The target is an AsnC family transcriptional regulator from the Terrabacteria group, and the chain used here may be only one domain of it. Proteins of this family bind DNA and control gene expression. The binder is an antibody Fv, a heavy and a light variable domain. Every structure and every change in binding described here is a model's prediction; none has been measured in an experiment.

Target sequence: MAVTAVVLLKLEPGKARQAIQRIGRVVGVREAHVITGPWDGICMAEARDLSALGSLVISKIQRVDGVEDTLTCLVV

Starting antibody, heavy then light: VH: QVQLKESGPGILQPSQTLSLTCSFSGFDLSFWDSGISWIRQPSGKGLEWLAHIYQFDNEAYNPSLKSRLKISKDTSNNQVFLKITSVDTADTATYYCVQKRMRYWGQGTSVTVSS VL: DIVLTQSPGSLAVSLGQRATISCRASESLVDNGRKYLHWYQQKPGQPPKLLIYRASRRASGIPDRFSGSGSRTDFTLTINPVEADDVATYYCQQDFKYPYTFGAGTKLEIK

The predicted pose of the binder on its target:
Amino acid sequence: MAVTAVVLLKLEPGKARQAIQRIGRVVGVREAHVITGPWDGICMAEARDLSALGSLVISKIQRVDGVEDTLTCLVV
Amino acid sequence: QVQLKESGPGILQPSQTLSLTCSFSGFDLSFWDSGISWIRQPSGKGLEWLAHIYQFDNEAYNPSLKSRLKISKDTSNNQVFLKITSVDTADTATYYCVQKRMRYWGQGTSVTVSS
Amino acid sequence: DIVLTQSPGSLAVSLGQRATISCRASESLVDNGRKYLHWYQQKPGQPPKLLIYRASRRASGIPDRFSGSGSRTDFTLTINPVEADDVATYYCQQDFKYPYTFGAGTKLEIK
Repeated sequence: MAVTAVVLLKLEPGKARQAIQRIGRVVGVREAHVITGPWDGICMAEARDLSALGSLVISKIQRVDGVEDTLTCLVV
Repeated sequence: QVQLKESGPGILQPSQTLSLTCSFSGFDLSFWDSGISWIRQPSGKGLEWLAHIYQFDNEAYNPSLKSRLKISKDTSNNQVFLKITSVDTADTATYYCVQKRMRYWGQGTSVTVSS
Repeated sequence: DIVLTQSPGSLAVSLGQRATISCRASESLVDNGRKYLHWYQQKPGQPPKLLIYRASRRASGIPDRFSGSGSRTDFTLTINPVEADDVATYYCQQDFKYPYTFGAGTKLEIK
């Protein structure tokens, strides 16, 4: 059963748009946007299970240049 | 304000199991995405990374110690645990728990394995 | 495992002068321009404190007399000017891949 998460992003000033574009191309990421407020970006991530979601966040999303921090919120 | 505090037995004997607890408070929701590491430092010596645990039970271990290490968590009580089996005097060190890619450090807990 | 070799092991520097500490990695710590090398300061009886992350970015609250540079395998921490409060041991650390590793440390003293 697939799992879906909203991932909030802290993005380095000056790199937000390019980081969001790269995040949007990561396999498992459905959409990514720059936003206003206390977080700089948001993306929707989908994986086959929780372990795969953790790997997607740690090994793909967090390693994009310009990503400073993430907060992963499971969709229930 | 993020705060981490280690606790442990202080002193134990060779061959016993060392059990360490990291308790934390004041964290924001991103705390768990960065996960928590355990790091140790023998007196007057350098730093050695031991293990890491992430929100969804993704675990990583220092391969030189992997067979003796177990990291786990209790998210409802804001705690992370480390067990080290079959200790000897080489395991005497200050043990730290750290968060957000080693930005937030606990004060450390001293562990002595006496012969 | 990625080995980080710090040099020198210790140094003594006069107040107001420049201190330079080197860290050499056994393999490149750069992926897509992102540098996975960090610097920590540790005073006796205290946990390490983050000074510089991603080779060149100062952590919050760190004065600009601390600076970092380097790429690939060769990285440098510079303290200029050195002040009395800088007496400490300095470590480099990599989080490029598991296991995360530290340099052996460089002890800075005032002469």

Residues are numbered sequentially along each chain shown, not by an antibody scheme. The site combines a helical stretch (L50 to R63), a strand (E68 to L74) and nearby loops that include E12 and D65. It offers apolar side chains such as L50, L53, I58, L71 and L74, beside charged ones: R63 is basic, while E12, D65, E68 and D69 are acidic. In the starting model, heavy F56 sits among L50, L53, T72 and L74, and heavy D33 hydrogen-bonds to T70 and T72. Heavy K100 pairs with D69, light R54 with E68, and light R57 with E12. This antibody is the first reference.

The first candidate carries the mutations heavy K100Q and light D31Y. It is expected to hurt binding, so the reference stays. In CDR-H3, K100 forms a salt bridge with the target's D69; Q100 keeps only a hydrogen bond there. In CDR-L1, D31 makes little contact, whereas Y31 lies against R63. The whole pose also shifts, and heavy L29 loses L71. A likely reason is the lost positive charge opposite D69, though the two mutations are not separated.

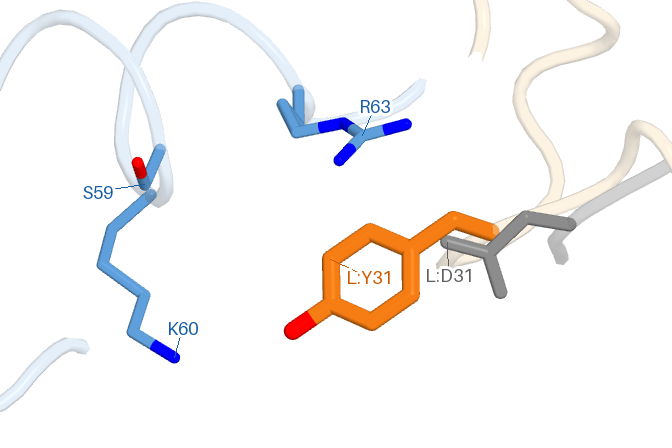
Light D31Y near the target's S59, K60 and R63, with the old side chain in gray, the new one in orange and target residues in blue. In every panel, a dashed line is a polar contact in that particular model; only those that persist from model to model count as bonds in the text.

Next come heavy D33E and heavy R101Y. By the model, this candidate is about as likely to bind as the reference, which is kept. E33, in CDR-H1, retains the side-chain hydrogen bonds to T70 and T72, but the backbone hydrogen bond from position 33 to Q62 disappears. In CDR-H3, R101 has no lasting contact, while Y101 hydrogen-bonds to Q62. E33 probably serves much as D33 does because it keeps the negative charge.

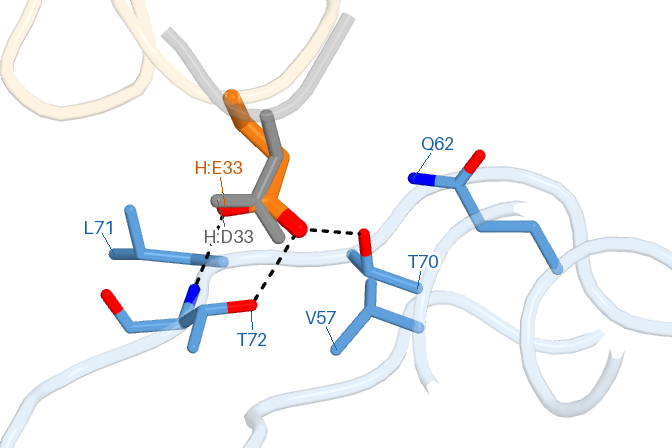
Heavy D33E beside the target's V57, Q62, T70, L71 and T72.

The third candidate pairs heavy L29S with heavy D33N, both in CDR-H1. The model expects it to bind less well, and the reference is unchanged. L29 rests against the target's L71, and S29 scarcely reaches it. N33 gives up the hydrogen bonds to T70 and T72 side chains and the backbone bond to Q62, keeping one to the backbone of T70. The inference is that a small polar serine is a poor partner for a leucine; how much each mutation costs is unresolved.

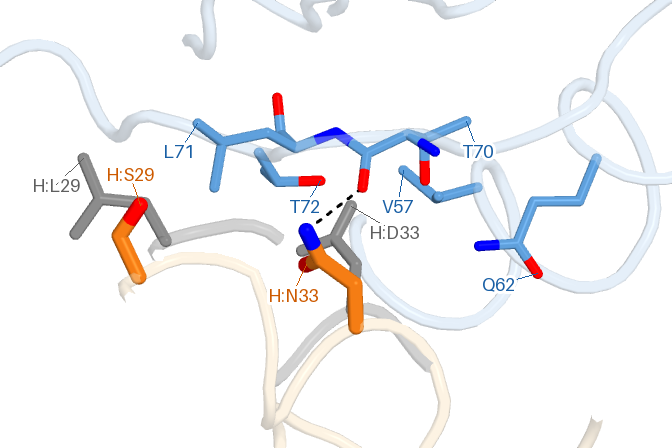
Heavy L29S and D33N near the target's V57, Q62, T70, L71 and T72.

Heavy N58F and light R57I follow. Together they are expected to hurt, and the reference carries on. In CDR-H2, N58 only grazes the target's S51, G54 and S55, while F58 makes fuller contact with G54, S55 and I58. In CDR-L2, R57 forms a salt bridge with E12, and I57 has no steady contact at all. The added contact at 58 does not rescue the pair, plausibly because an uncharged isoleucine cannot answer the acidic E12.

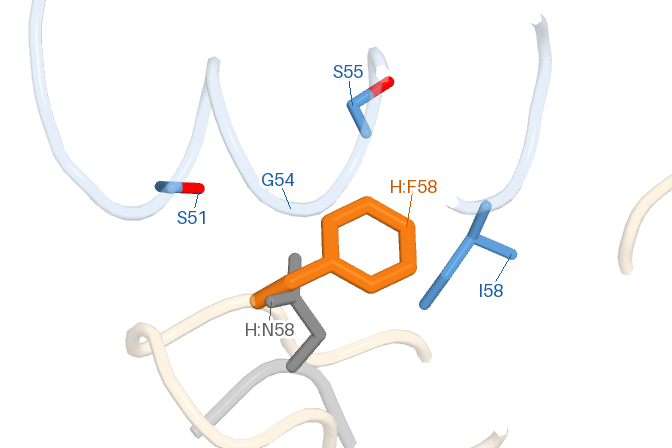
Heavy N58F by the target's S51, G54, S55 and I58.

Another candidate combines heavy D33Y, heavy F56S and light R34V. It is much less likely to bind, by the model, and is set aside. The reference has D33 bonded to T70 and T72, F56 among L50, L53, T72 and L74, and light R34 hydrogen-bonded to the backbone of V67. The prediction for the variant is too uncertain to read new contacts from. One inference is that S56 is too small and polar for the apolar pocket, but three mutations arrive at once.

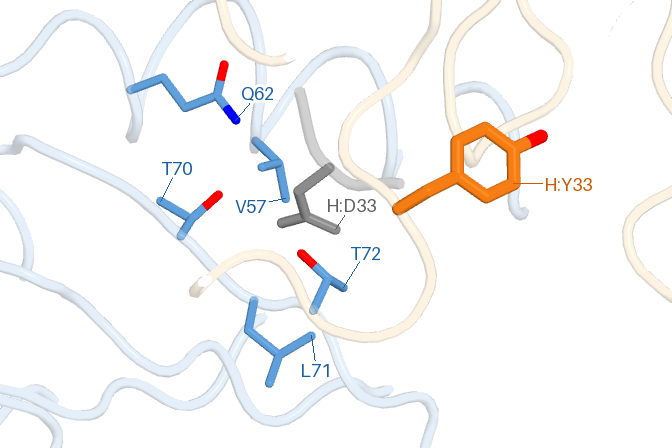
Heavy D33Y laid onto the earlier pose, near the target's V57, Q62, T70, L71 and T72.

Heavy D33T and light N32Y are tried together. The predicted effect is strongly unfavorable, and the reference remains. T33 replaces the aspartate that hydrogen-bonds to T70 and T72; light N32, in CDR-L1, has only slight contact with D65. Again the model gives no dependable placement, so the new contacts are unknown. Threonine is polar but uncharged, and the missing negative charge may matter, as it may for N33 and Y33.

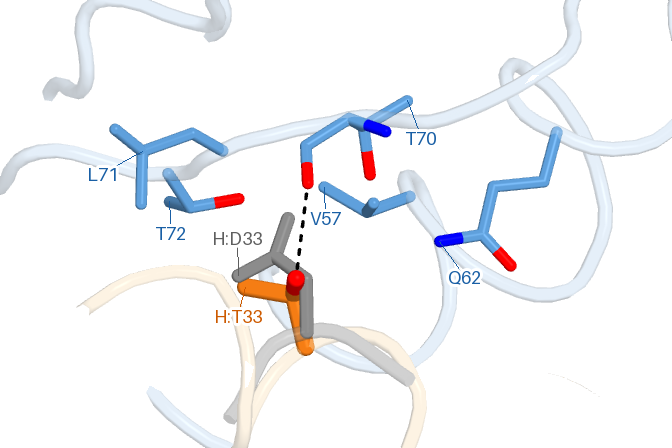
Heavy D33T with the target's V57, Q62, T70, L71 and T72.

The next candidate has heavy R101K and light F96D. It is expected to help greatly, and it becomes the new reference. In CDR-H3, R101 has no steady contact, and K101 only brushes the target's E68. In CDR-L3, F96 makes slight contact with R63, while D96 forms a salt bridge with it and adds a backbone hydrogen bond. Light R57 also gains a salt bridge with E68. The opposite charge now facing R63 is a likely contributor, although the share owed to K101 is not isolated.

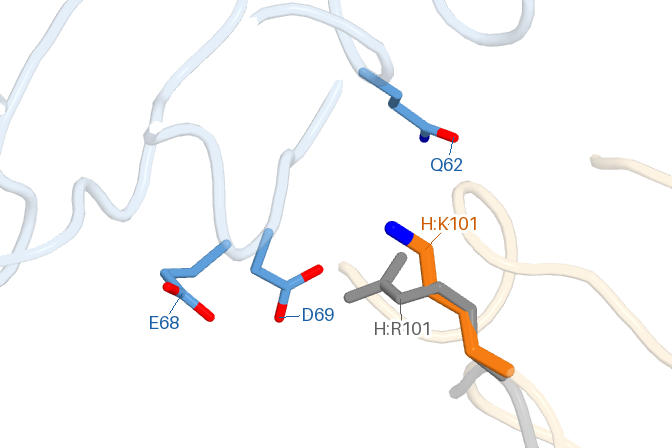
Heavy R101K near the target's Q62, E68 and D69.

On this reference, heavy Q55L and heavy E59K are introduced, both in CDR-H2. The candidate is more likely to bind, by the model, and is carried forward as the reference. Q55 merely skims T72; L55 lies against G54, V57, I58 and T72. Position 59 has no steady contact before or after. Heavy N58 now hydrogen-bonds to S51, while the D33 backbone bond to Q62 is lost. The apolar leucine probably suits this largely apolar patch, and the contacts show no role for K59.

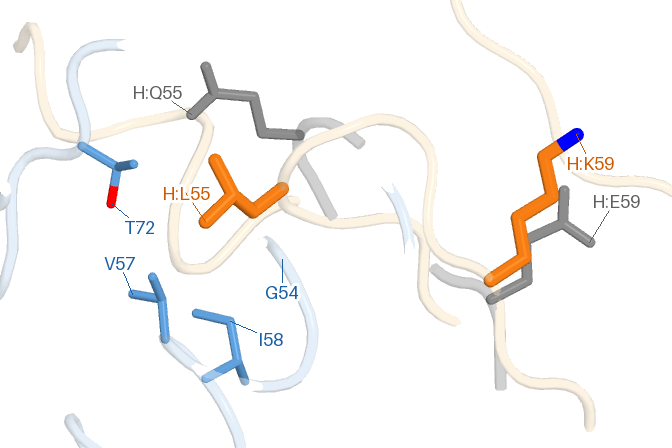
Heavy Q55L and E59K, with the target's G54, V57, I58 and T72.

Light D31W and light R57H come next. The model expects a large loss, and the reference holds. D31 now forms a salt bridge with the target's R63; W31 replaces that with contact across the arginine's surface. R57 has a salt bridge with E12, although it also sits near the like-charged K15, and H57 hardly meets E12. Small gains by heavy F56 at G54 and light R34 at D65 do not compensate. Weakened charge pairing is the probable cause, with the two sites changed together.

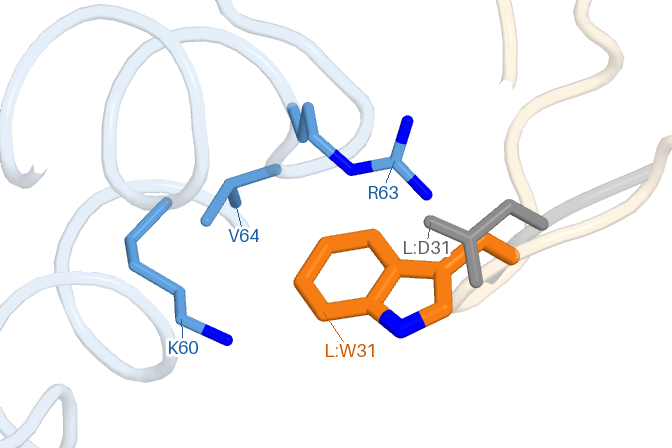
Light D31W near the target's K60, R63 and V64.

Heavy Y54H and heavy F56R form the next pair in CDR-H2. They are predicted to hurt badly, so the reference does not change. Y54 covers the target's I58, and H54 only just reaches it. F56 fills the space among L50, L53, T72 and L74, while R56 keeps slight contact with L50 and L74. The pose moves, bringing heavy W32 onto L53, G54 and T72 but costing the heavy L29 and S30 contacts with L71. A charged arginine is presumably ill suited to such apolar surroundings.

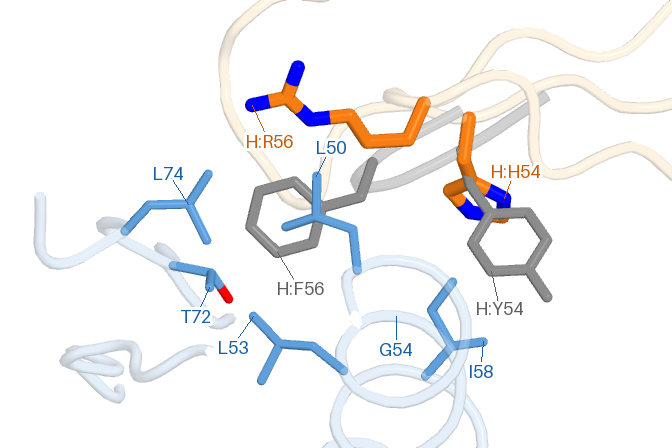
Heavy Y54H and F56R around the target's L50, L53, G54, I58, T72 and L74.

Three mutations follow: heavy N58I, light R54Y and light Y100W. The set is expected to help, and it becomes the reference. N58 hydrogen-bonds to S51; I58 gives that up and settles against the target's G54 and I58. R54 loses its salt bridge with E68, as Y54 makes no steady contact, and position 100 has none either way. Heavy D33 regains its backbone bond to Q62. Apolar contact at heavy 58 may outweigh the lost polar bonds, but the gain belongs to the set.

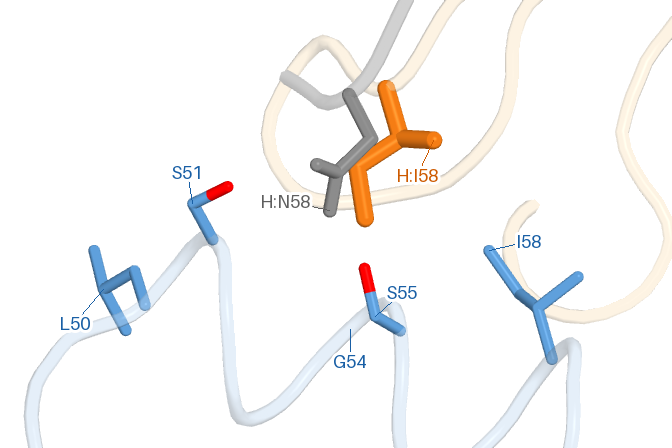
Heavy N58I facing the target's L50, S51, G54, S55 and I58.

Heavy S30L, light R34N and light Y36L are then combined. This candidate is far less likely to bind, by the model, and the reference stays. L30 loses the contact S30 has with L71. R34 holds a salt bridge with D65 and hydrogen bonds to the backbone of Q62 and V67; N34 keeps contact with D65 but bonds only to the backbone of R63. Y36 lies against R63, which L36 scarcely touches. The loss of positive charge beside D65 is one plausible cause among three changes.

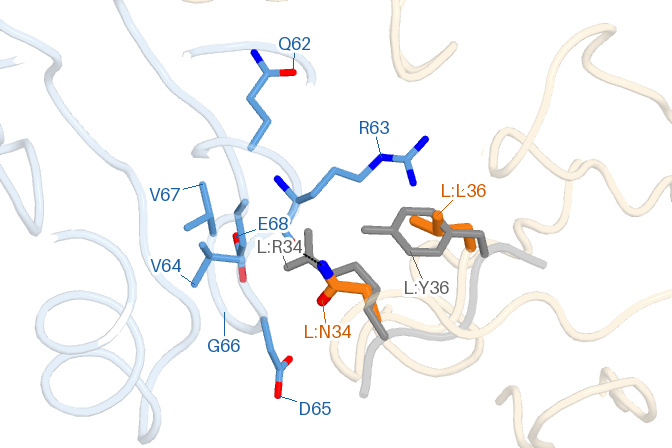
Light R34N and Y36L near the target's Q62, R63, V64, D65, G66, V67 and E68.

The following candidate carries heavy I58N, heavy R103K and light Y54R, which restores the earlier residues at heavy 58 and light 54. It is expected to hurt, and the reference is retained. N58 recovers its hydrogen bonds to S51 but leaves the target's I58; R54 recovers its salt bridge with E68. Position 103 has no steady contact in either form. The result is consistent with an apolar residue being preferred at heavy 58, yet the swap at light 54 could also contribute.

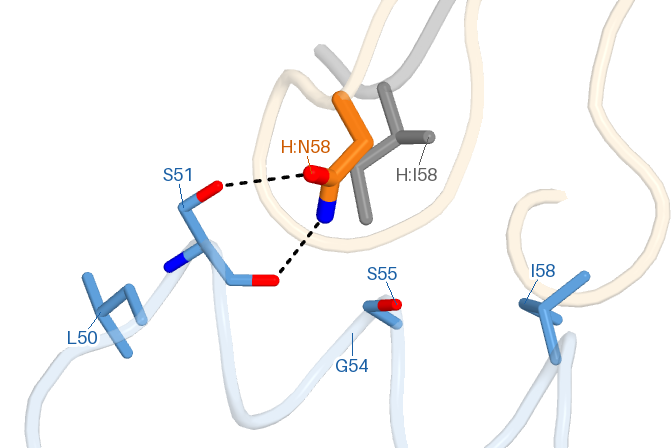
Heavy I58N with the target's L50, S51, G54, S55 and I58.

Heavy K101Y, light G33N and light R34F are grouped next. The predicted loss is large, and the reference is kept. K101 hydrogen-bonds to the backbone of E68, light G33 lightly touches D65, and R34 pairs with D65 while bonding to the backbone of Q62 and V67. The variant's pose is not reliable enough to show what replaces these contacts. Phenylalanine cannot supply the charge that R34 offers D65, which is a reasonable but untested explanation.

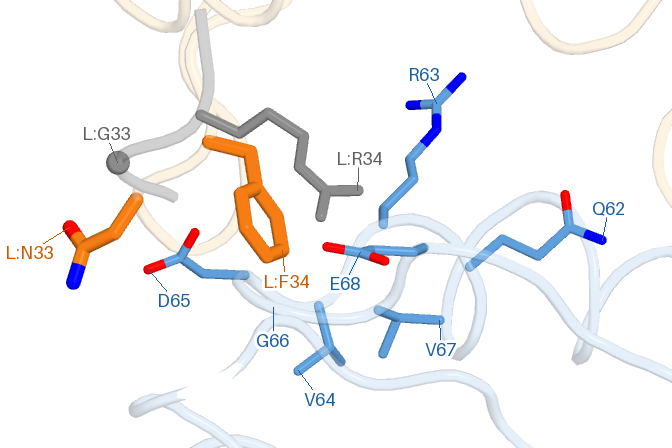
Light G33N and R34F by the target's Q62, R63, V64, D65, G66, V67 and E68.

Heavy F56W, heavy K101Q and light Y36I make up another candidate. It is expected to hurt severely, and the reference stands. W56 still meets L50, L53 and L74, exchanging G54 for T72. Q101 loses the hydrogen bond to the backbone of E68, and I36 has little hold on R63. Heavy L55 and I58 both lose the target's I58. The larger tryptophan may fit less well than phenylalanine, but the contacts do not settle which mutation does the most harm.

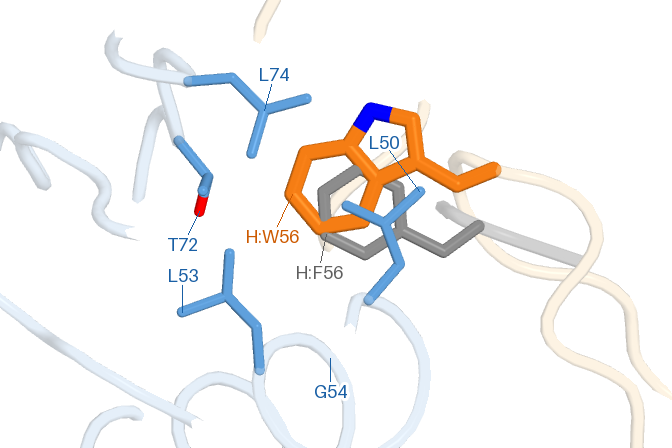
Heavy F56W among the target's L50, L53, G54, T72 and L74.

With no candidate left to compare, the best design overall is the reference formed by heavy N58I/light R54Y/light Y100W on top of the earlier accepted mutations. The model expects it to bind far better than the starting antibody.

Final antibody, heavy then light: VH: QVQLKESGPGILQPSQTLSLTCSFSGFDLSFWDSGISWIRQPSGKGLEWLAHIYLFDIKAYNPSLKSRLKISKDTSNNQVFLKITSVDTADTATYYCVQKKMRYWGQGTSVTVSS VL: DIVLTQSPGSLAVSLGQRATISCRASESLVDNGRKYLHWYQQKPGQPPKLLIYYASRRASGIPDRFSGSGSRTDFTLTINPVEADDVATYYCQQDDKYPWTFGAGTKLEIK

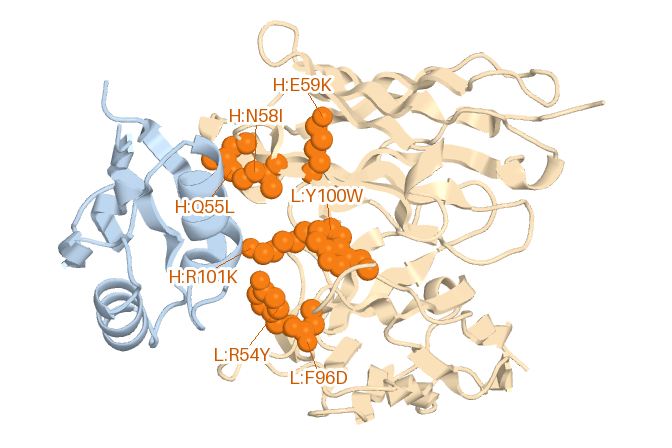
The whole final complex, with the target in pale blue, the binder in pale orange and the side chains that differ from the start as orange spheres.

The predictions favor a binder that matches this site's two characters. Toward L50, L53, I58 and L74, heavy F56 is the central apolar residue: serine, arginine and tryptophan all appear in much poorer candidates, always with other mutations. Leucine at heavy 55 and isoleucine at heavy 58 extend that surface, although phenylalanine at 58 came with a loss that light R57I may explain. Heavy L29 and Y54 are best left to cover L71 and I58.

Around this patch, charge should be matched. Heavy 33 favors an acid: glutamate is tolerated, while asparagine, threonine and tyrosine occur only in weaker predictions. Heavy K100 suits D69, light R34 suits D65, and light R57 suits E12 and E68. Light D31 and D96 suit R63, with an aromatic Y36 alongside. Heavy K101 looks useful in the final setting, but its own contribution is unproven. Not every salt bridge is essential, since light R54 is replaced in the best design. What to avoid is putting polar or charged groups into the apolar patch, or neutral ones opposite the charged residues. Because most mutations were tested in combination, these are preferences to test singly, not settled rules.